Substitutions in a minibinder against phospholipase A2 inhibitor A1

The starting design was an 86-residue minibinder that lay with two helices against the C-type lectin domain of phospholipase A2 inhibitor A1 from Bothrops neuwiedi. All structures and effects came from computing and comparing predicted complexes, and none was measured.

Target sequence: LKGSFLIVHKARSFGSGSERMYVTNKEIKNFEALRQICEQADGHIPSPQLENQNKAFANVLERHGKEAYLVVGDSANFTNWAAGEPNKAAGACVKADTHGSWHSASCDDNLLVVCE

Starting design: SYRLQRLFLRGILRDVRDFSKDDLREVILSAKDSAKNIQDDNPGVLFDFTIFAQDPLDIDSIEDLRRKVRRVIRNLIRFLDRVDAQ

Structure prediction before any mutation:
Amino acid sequence: LKGSFLIVHKARSFGSGSERMYVTNKEIKNFEALRQICEQADGHIPSPQLENQNKAFANVLERHGKEAYLVVGDSANFTNWAAGEPNKAAGACVKADTHGSWHSASCDDNLLVVCE
Amino acid sequence: SYRLQRLFLRGILRDVRDFSKDDLREVILSAKDSAKNIQDDNPGVLFDFTIFAQDPLDIDSIEDLRRKVRRVIRNLIRFLDRVDAQ
């Protein structure tokens, strides 16, 4: 069903910046479950493309003390890889830490659900 | 345009009575971070941050928290209206 994240999940924790919104229902899920949750809420997995978008995303992560998945955009000039990243040996997915730095990650890790 | 963000915020106003004290405090903190980020992106439109001077952990009454959330969210919606109108 289509709808805002609030309608589907009654989200009450969020970050906004550069005309994007990042919301969490505080659940902890792997990448596939996250994809379904965000799509059912008529959103998508976070894909920050500007510094202030990544900051808004990171504010949510810092507030909850947890990491979350993101998808790197195909044409994005903005990246925020941590030192030594990406490291494909760590996994095919990408996560952000509580500071907003990006790391390669296993798609099977259970991380904070954040949708854009 | 911040239209989707305003719709989300109006949803919070609709549901404020359903939130726990901790959730109400979370909304206030989320709104503070969001106002700061949006202000940084839009320096020509000012948000009055004095509404955030009180720590939400210091508000013990659920009715006081509901009242505060309503004020904060309405102010944020009005701020987004001004940003879109510039």
């Amino acid at each position: 069903l289509k709808g805002s994240f609030l309608i589907v999940h009654k989200a009450r924790s969020f970050g906004s910046g550069s005309e994007r919104m990042y919301v969490t229902n505080k659940e902890i899920k792997n990448f596939e479950a996250l994809r379904q949750i965000c799509e059912q809420a008529d959103g998508h997995i976070p894909s920050p493309q500007l510094e202030n978008q990544n900051k808004a995303f990171a504010n949510v992560l810092e507030r909850h003390g947890k990491e979350a998945y993101l998808v790197v955009g195909d044409s994005a000039n903005f990246t925020n890889w941590a030192a030594g990243e990406p490291n494909k040996a760590a996994g095919a997915c990408v996560k952000a830490d509580t500071h907003g730095s990006w790391h390669s990650a296993s798609c099977d890790d259970n991380l904070l659900v954040v949708c854009e | 345009s911040y239209r989707l963000q305003r719709l989300f915020l109006r949803g919070i106003l609709r549901d404020v009575r359903d939130f726990s004290k901790d959730d109400l405090r979370e909304v206030i903190l989320s709104a503070k971070d969001s106002a700061k980020n949006i202000q940084d992106d839009n320096p020509g439109v000012l948000f009055d941050f004095t509404i955030f001077a009180q720590d939400p952990l210091d508000i013990d009454s659920i009715e006081d928290l509901r009242r505060k959330v309503r004020r904060v969210i309405r102010n944020l919606i009005r701020f987004l209206d001004r940003v879109d109108a510039q």

On binder helix 1, Phe8 rested against target Leu6, Phe14, Met21 and Val23, while the binder's Ser1, Tyr2 and Gln5 hydrogen-bonded to target Glu19. Helix 2 presented a more polar face. Its Asp23, Asp33 and Asp40 paired with basic target residues, and its Ser30, Ser34, Asn37 and Asp41 hydrogen-bonded to the target backbone between Phe14 and Ser18. Each new design was compared with its parent, the best design at that point.

Design 1. Binder Leu4 to Arg greatly improved predicted binding. Leucine at this helix 1 position had made no consistent contact, whereas arginine grazed target Met21, Asp42 and Gly43. Binder Tyr2 also gained a hydrogen bond to the backbone of target Ser18. Attraction to Asp42 may have contributed, although such light contacts hardly explained the size of the effect. This design became the parent.

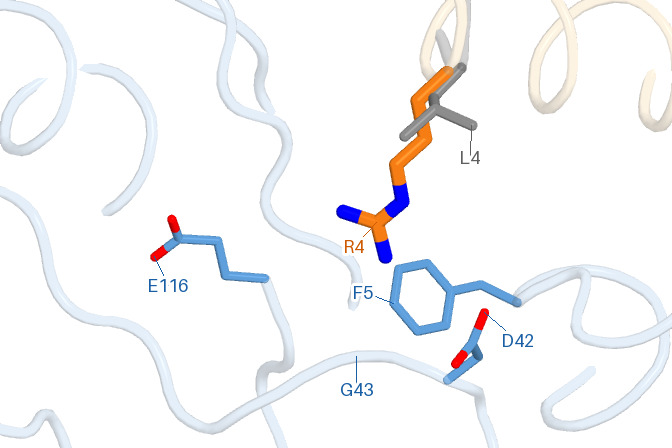
Binder Leu4 to Arg, with the old side chain in gray, the new one in orange, and target Phe5, Asp42, Gly43 and Glu116 in blue. The close-ups each come from a single predicted structure, whose polar contacts are dashed; only those that persist from model to model count as bonds in the text.

Design 2. Binder Arg14 to Asn and Asp23 to Gln were together predicted to be strongly deleterious. The binder could no longer be placed reliably on the target. In the parent, Arg14 had no stable contact, while Asp23 formed salt bridges with target Arg12 and Lys26, so the lost negative charge seemed the likelier cause. The parent was retained.

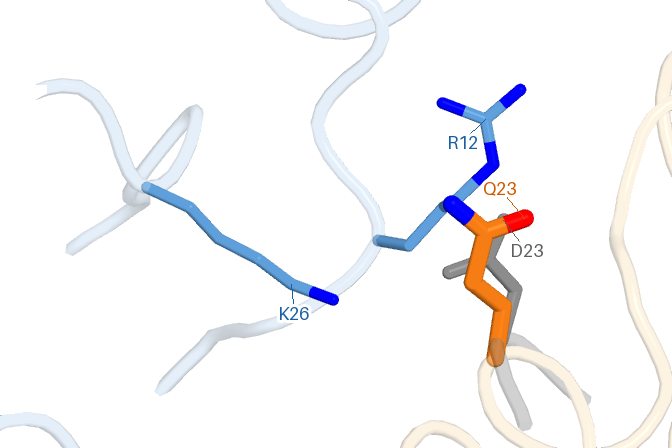
Binder Asp23 to Gln, overlaid on the parent's pose, with target Arg12 and Lys26.

Design 3. With binder Asp15 to Ala and Ser30 to Asp, predicted binding was improved. Position 15 had no steady partner before or after. Asp30 kept the serine's contacts with target Phe14, added a hydrogen bond to target Ser13, and replaced a hydrogen bond to target Arg63 with a salt bridge. Binder Leu29 also engaged Arg63, while binder Val27 lost contact with target Arg12. The new charge pair was a plausible explanation, though it was not tested alone. Both substitutions were carried forward.

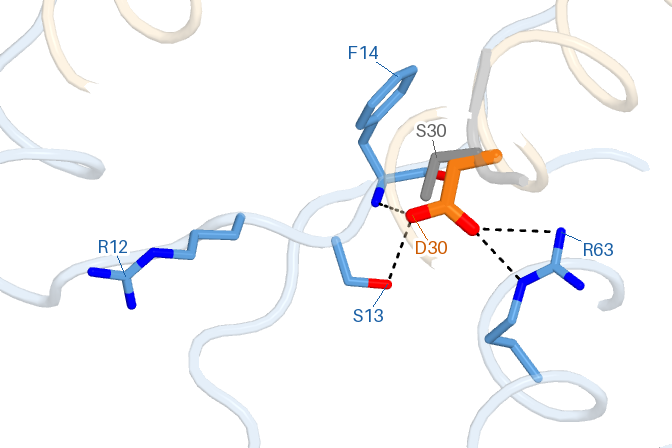
Binder Ser30 to Asp, with target Arg12, Ser13, Phe14 and Arg63.

Design 4. Changing binder Asp30 to Ser and Ser34 to Ala sharply reduced predicted binding. Target Arg63 lost its salt bridge to position 30 and its contacts with binder Leu29. Alanine, lacking a hydroxyl, could not keep Ser34's hydrogen bond to the backbone of target Ser16. Both losses on helix 2 may have mattered, and neither substitution was kept.

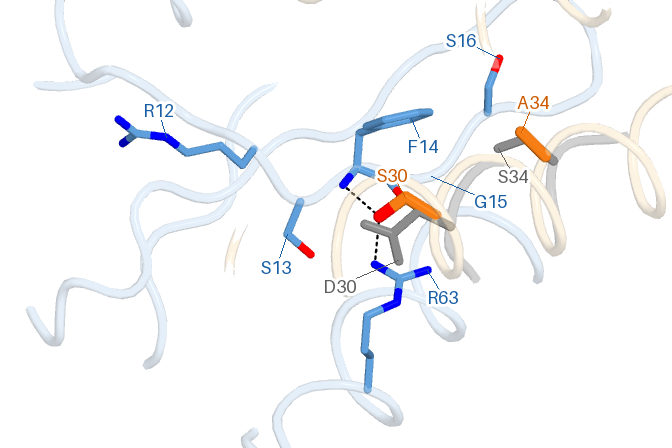
Binder Asp30 to Ser and Ser34 to Ala, with target Arg12 through Ser16 and Arg63.

Design 5. Binder Glu26 to Tyr, paired with Asp41 to Asn, was predicted to be highly deleterious. Tyrosine lay against target Arg63 and His64 but gave up the salt bridge to target Lys26. Asn41 still hydrogen-bonded to target Ser18 and Asn52, though no longer to the Ser18 backbone. The costs of removing these two helix 2 acids could not be separated, and the parent stood.

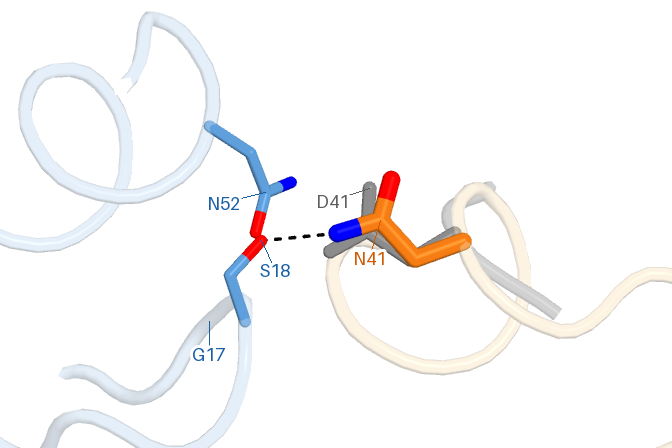
Binder Asp41 to Asn, with target Gly17, Ser18 and Asn52.

Design 6. After binder Phe8 to Thr and Asp18 to Glu, predicted binding was greatly reduced. The aromatic ring had spanned target Leu6, Phe14, Met21 and Val23, whereas threonine reached only Met21. Position 18 lost a marginal contact with target Arg12, and binder Tyr2 lost its hydrogen bonds to the target backbone. Uncovering the hydrophobic patch was probably the main cost. The pair was dropped.

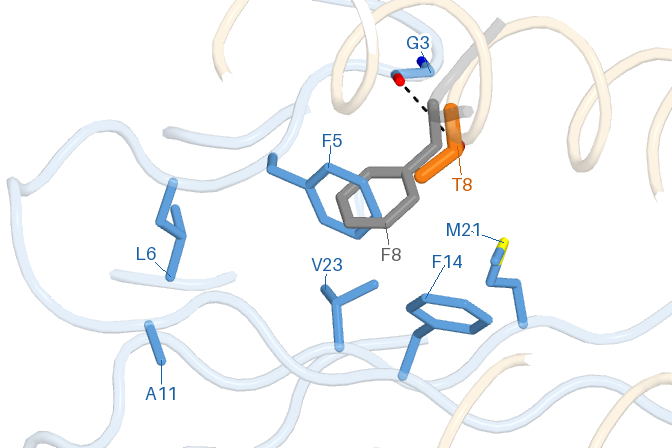
Binder Phe8 to Thr, with target residues including Leu6, Phe14, Met21 and Val23.

Design 7. Binder Ser1 to Asn was predicted to be neutral. Both terminal residues hydrogen-bonded to target Glu19 through their own backbone, which presumably explained the tolerance. Ser1 was retained.

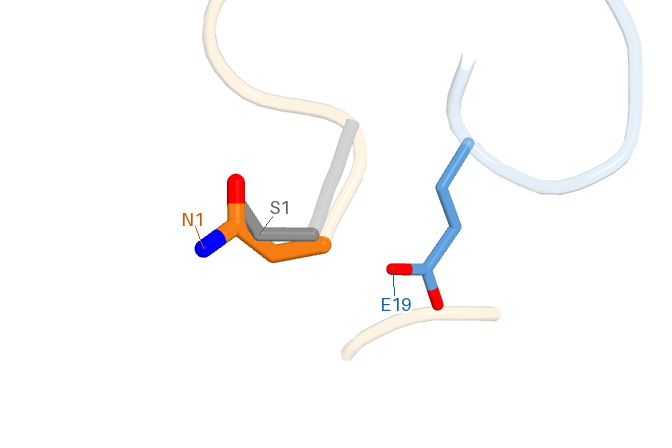
Binder Ser1 to Asn, with target Glu19.

Design 8. Binder Ser1 to Pro with Phe19 to Leu reduced predicted binding. In the loop between the helices, leucine still touched target Arg12, as phenylalanine had. Proline lay against target Glu19 without the earlier hydrogen bond, and binder Tyr2 lost its bonds to the backbone of target Ser18 and Glu19. Either a disturbed N-terminus or the smaller loop residue could have been responsible. Neither was kept.

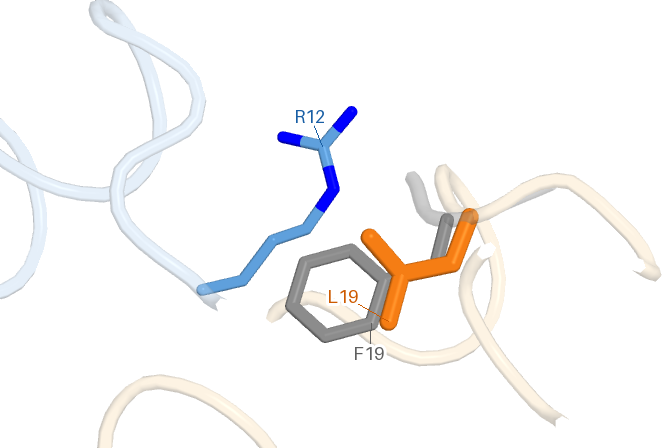
Binder Phe19 to Leu, with target Arg12.

Design 9. Binder Ala15 to Asn left predicted binding essentially unchanged. Alanine had no stable contact and asparagine only brushed target Leu6, consistent with a peripheral position on helix 1. Ala15 stayed.

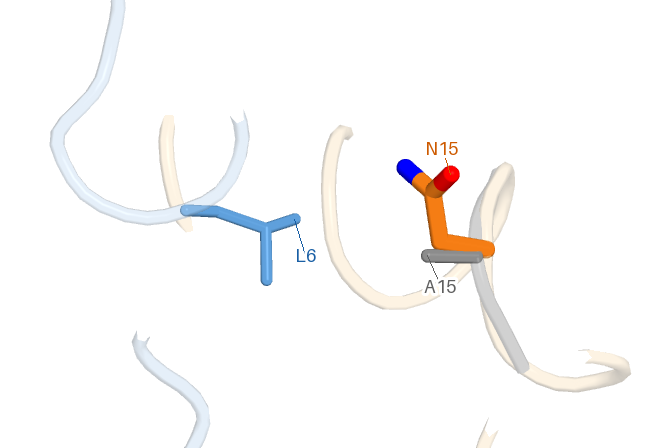
Binder Ala15 to Asn, with target Leu6.

Design 10. The combination of binder Ile12 to Ala and Asp30 to Val was predicted to be severely deleterious, and no dependable binding arrangement emerged. Ile12 had only skimmed target Leu6 and Arg12. Valine could not reproduce the aspartate's polar bonds to target Ser13, Phe14 and Arg63, which made it the more plausible cause. The parent was kept.

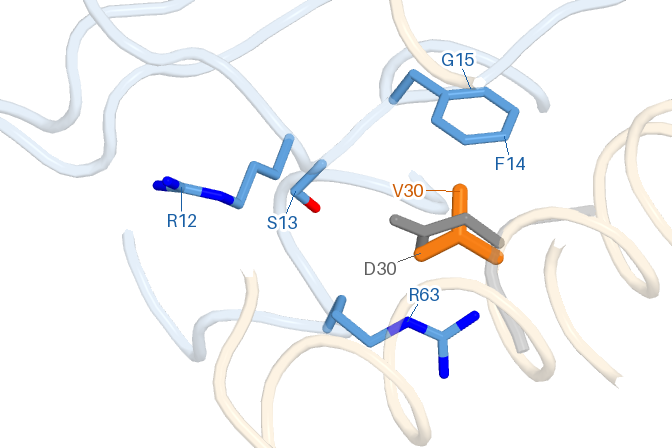
Binder Asp30 to Val, overlaid on the parent's pose, with target Arg12 through Gly15 and Arg63.

Design 11. With binder Leu7 to Phe and Glu26 to Trp, predicted binding was much reduced. Position 7 gained only a glancing contact with target Ser4. Tryptophan, like tyrosine earlier, settled against target Arg63 and His64 and lost the salt bridge to target Lys26. This suggested that aromatic packing was a poor exchange for the charge pair. Both substitutions were discarded.

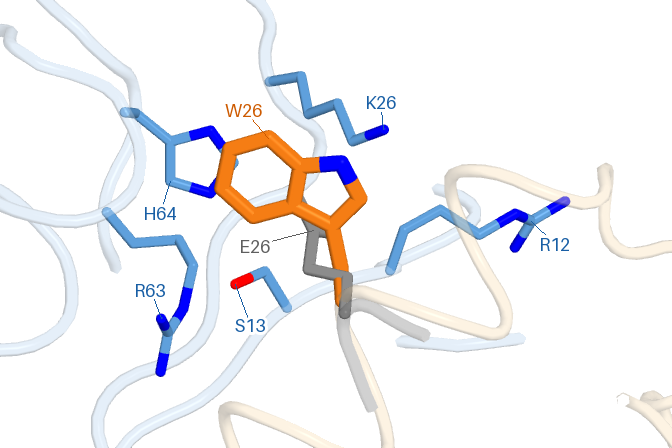
Binder Glu26 to Trp, with target residues including Lys26, Arg63 and His64.

Design 12. Binder Arg14 to Tyr and Asp23 to Glu were together predicted to be beneficial. Position 14 remained without a stable contact. Glu23 kept the salt bridge to target Arg12 but not the one to target Lys26, and the backbone of binder Asp18 gained a hydrogen bond to Arg12. A longer acid, or less positive charge on the binder, may have suited this basic surface, but the contacts did not settle the cause. This design became the parent.

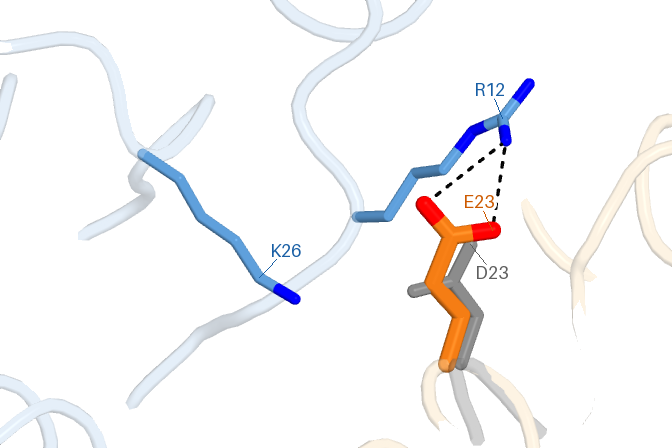
Binder Asp23 to Glu, with target Arg12 and Lys26.

Design 13. Binder Asn37 to Gln greatly reduced predicted binding. Asparagine had linked the backbone of target Ser16 with target Asn59. Glutamine, one methylene longer, bonded instead to the backbone of target Asn52 and Ala56. Despite added packing, binder Tyr2 and Asp18 lost their hydrogen bonds to the target, suggesting that the extra length disturbed the wider fit. Asn37 was retained.

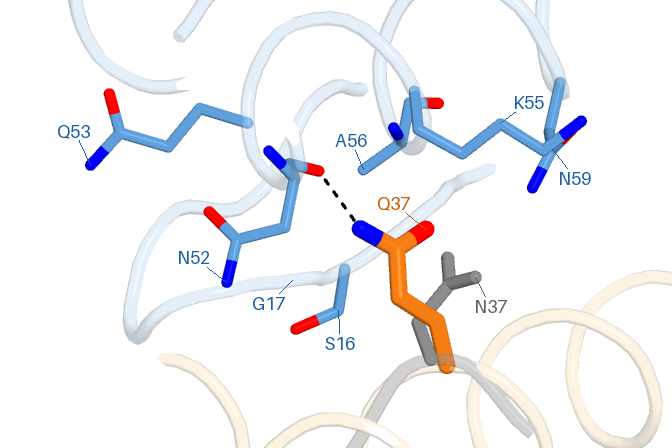
Binder Asn37 to Gln, with target residues including Ser16, Asn52, Ala56 and Asn59.

Design 14. Binder Tyr2 to Lys with Glu23 to Arg was predicted to be strongly deleterious, leaving the binder's placement uncertain. Arginine would have faced target Arg12, probably turning attraction into repulsion. Losing the tyrosine's bonds to target Ser18 and Glu19 may have added to the cost. The parent stood.

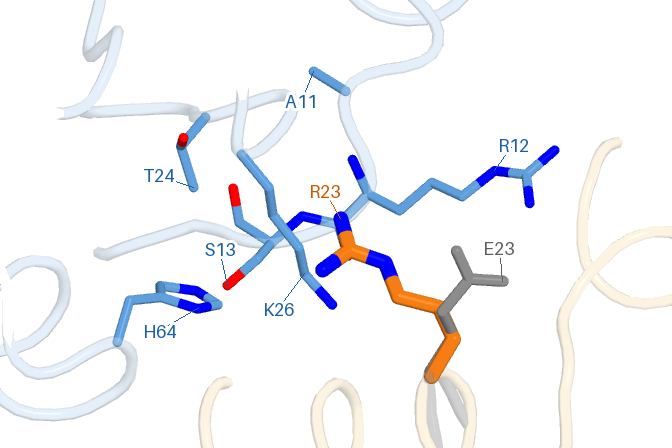
Binder Glu23 to Arg, overlaid on the parent's pose, with target residues including Arg12 and Lys26.

Design 15. When binder Ser1 to Gln was combined with Asp41 to Leu, predicted binding was reduced. Both positions lost their hydrogen bonds and made only packing contacts, Gln1 with target Glu19 and Leu41 with target Ser18 and Asn52. Binder Tyr2 also lost its bonds to the target backbone. Packing alone appeared insufficient around this polar loop, and neither substitution was kept.

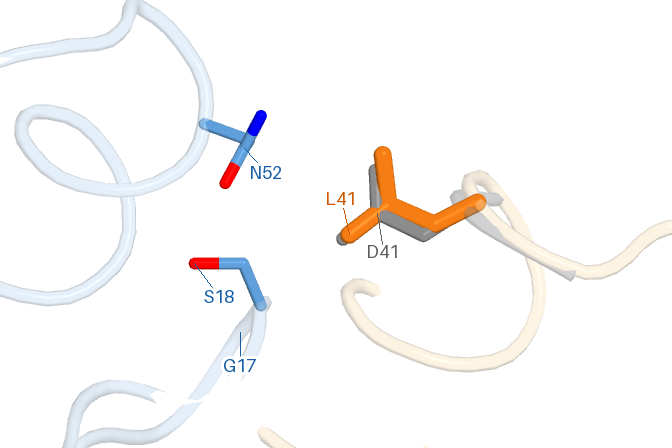
Binder Asp41 to Leu, with target Gly17, Ser18 and Asn52.

Design 16. Binder Glu26 to Gln was predicted to be deleterious. Glutamine rested against target Ser13, and the salt bridge to target Lys26 disappeared. Because the side chain hardly changed in size, this single substitution pointed to the charge itself as useful. Glu26 stayed.

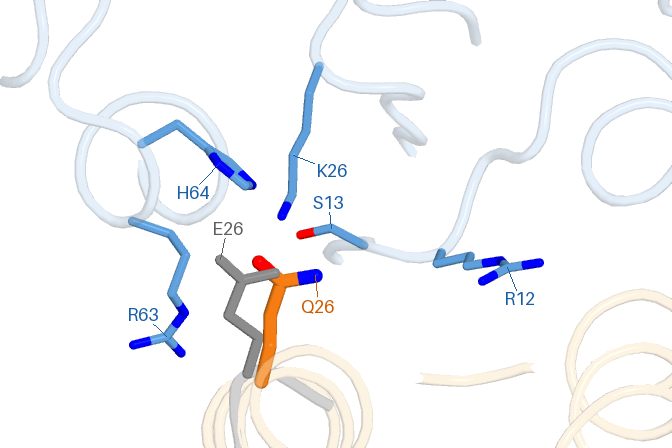
Binder Glu26 to Gln, with target residues including Ser13, Lys26 and Arg63.

Design 12 was the best overall, with a confidently modelled interface and greatly improved predicted binding relative to the start. It carried Leu4 to Arg, Arg14 to Tyr, Asp15 to Ala, Asp23 to Glu and Ser30 to Asp.

Final design: SYRRQRLFLRGILYAVRDFSKDELREVILDAKDSAKNIQDDNPGVLFDFTIFAQDPLDIDSIEDLRRKVRRVIRNLIRFLDRVDAQ

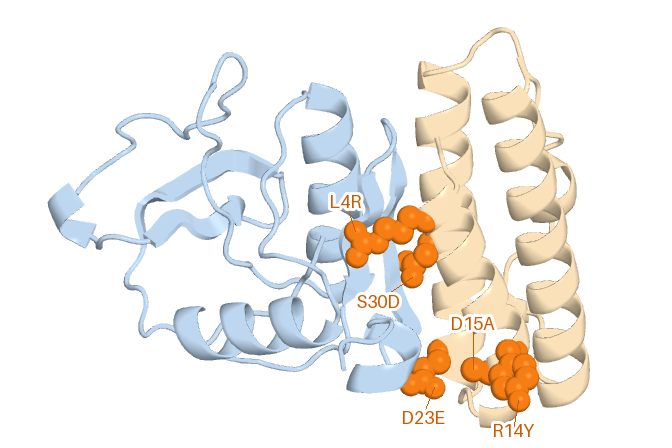
The final complex, with the target in pale blue, the binder in pale orange, and side chains that differ from the start as orange spheres.

The predictions favored a binder with an acidic helix 2, in which Glu23, Glu26 and Asp30 met target Arg12, Lys26 and Arg63, respectively. Binder Asp33 and Asp40 also formed salt bridges but were never varied. Short polar side chains at binder Ser34, Asn37 and Asp41 suited the target backbone at Ser16 and Ser18. On helix 1, the predictions favored Arg4 near target Asp42 and a large hydrophobic residue, Phe8, over the patch around target Phe14 and Met21. Every design in which binder Tyr2 lost its hydrogen bonds had reduced predicted binding.

The clearest changes to avoid, each tested alone, were neutralizing binder position 26 and lengthening position 37. Paired substitutions also argued, less directly, against a neutral or positive residue at 23, an aromatic at 26, loss of the acid at 30 or 41, loss of the hydroxyl at 34, and a small side chain at 8.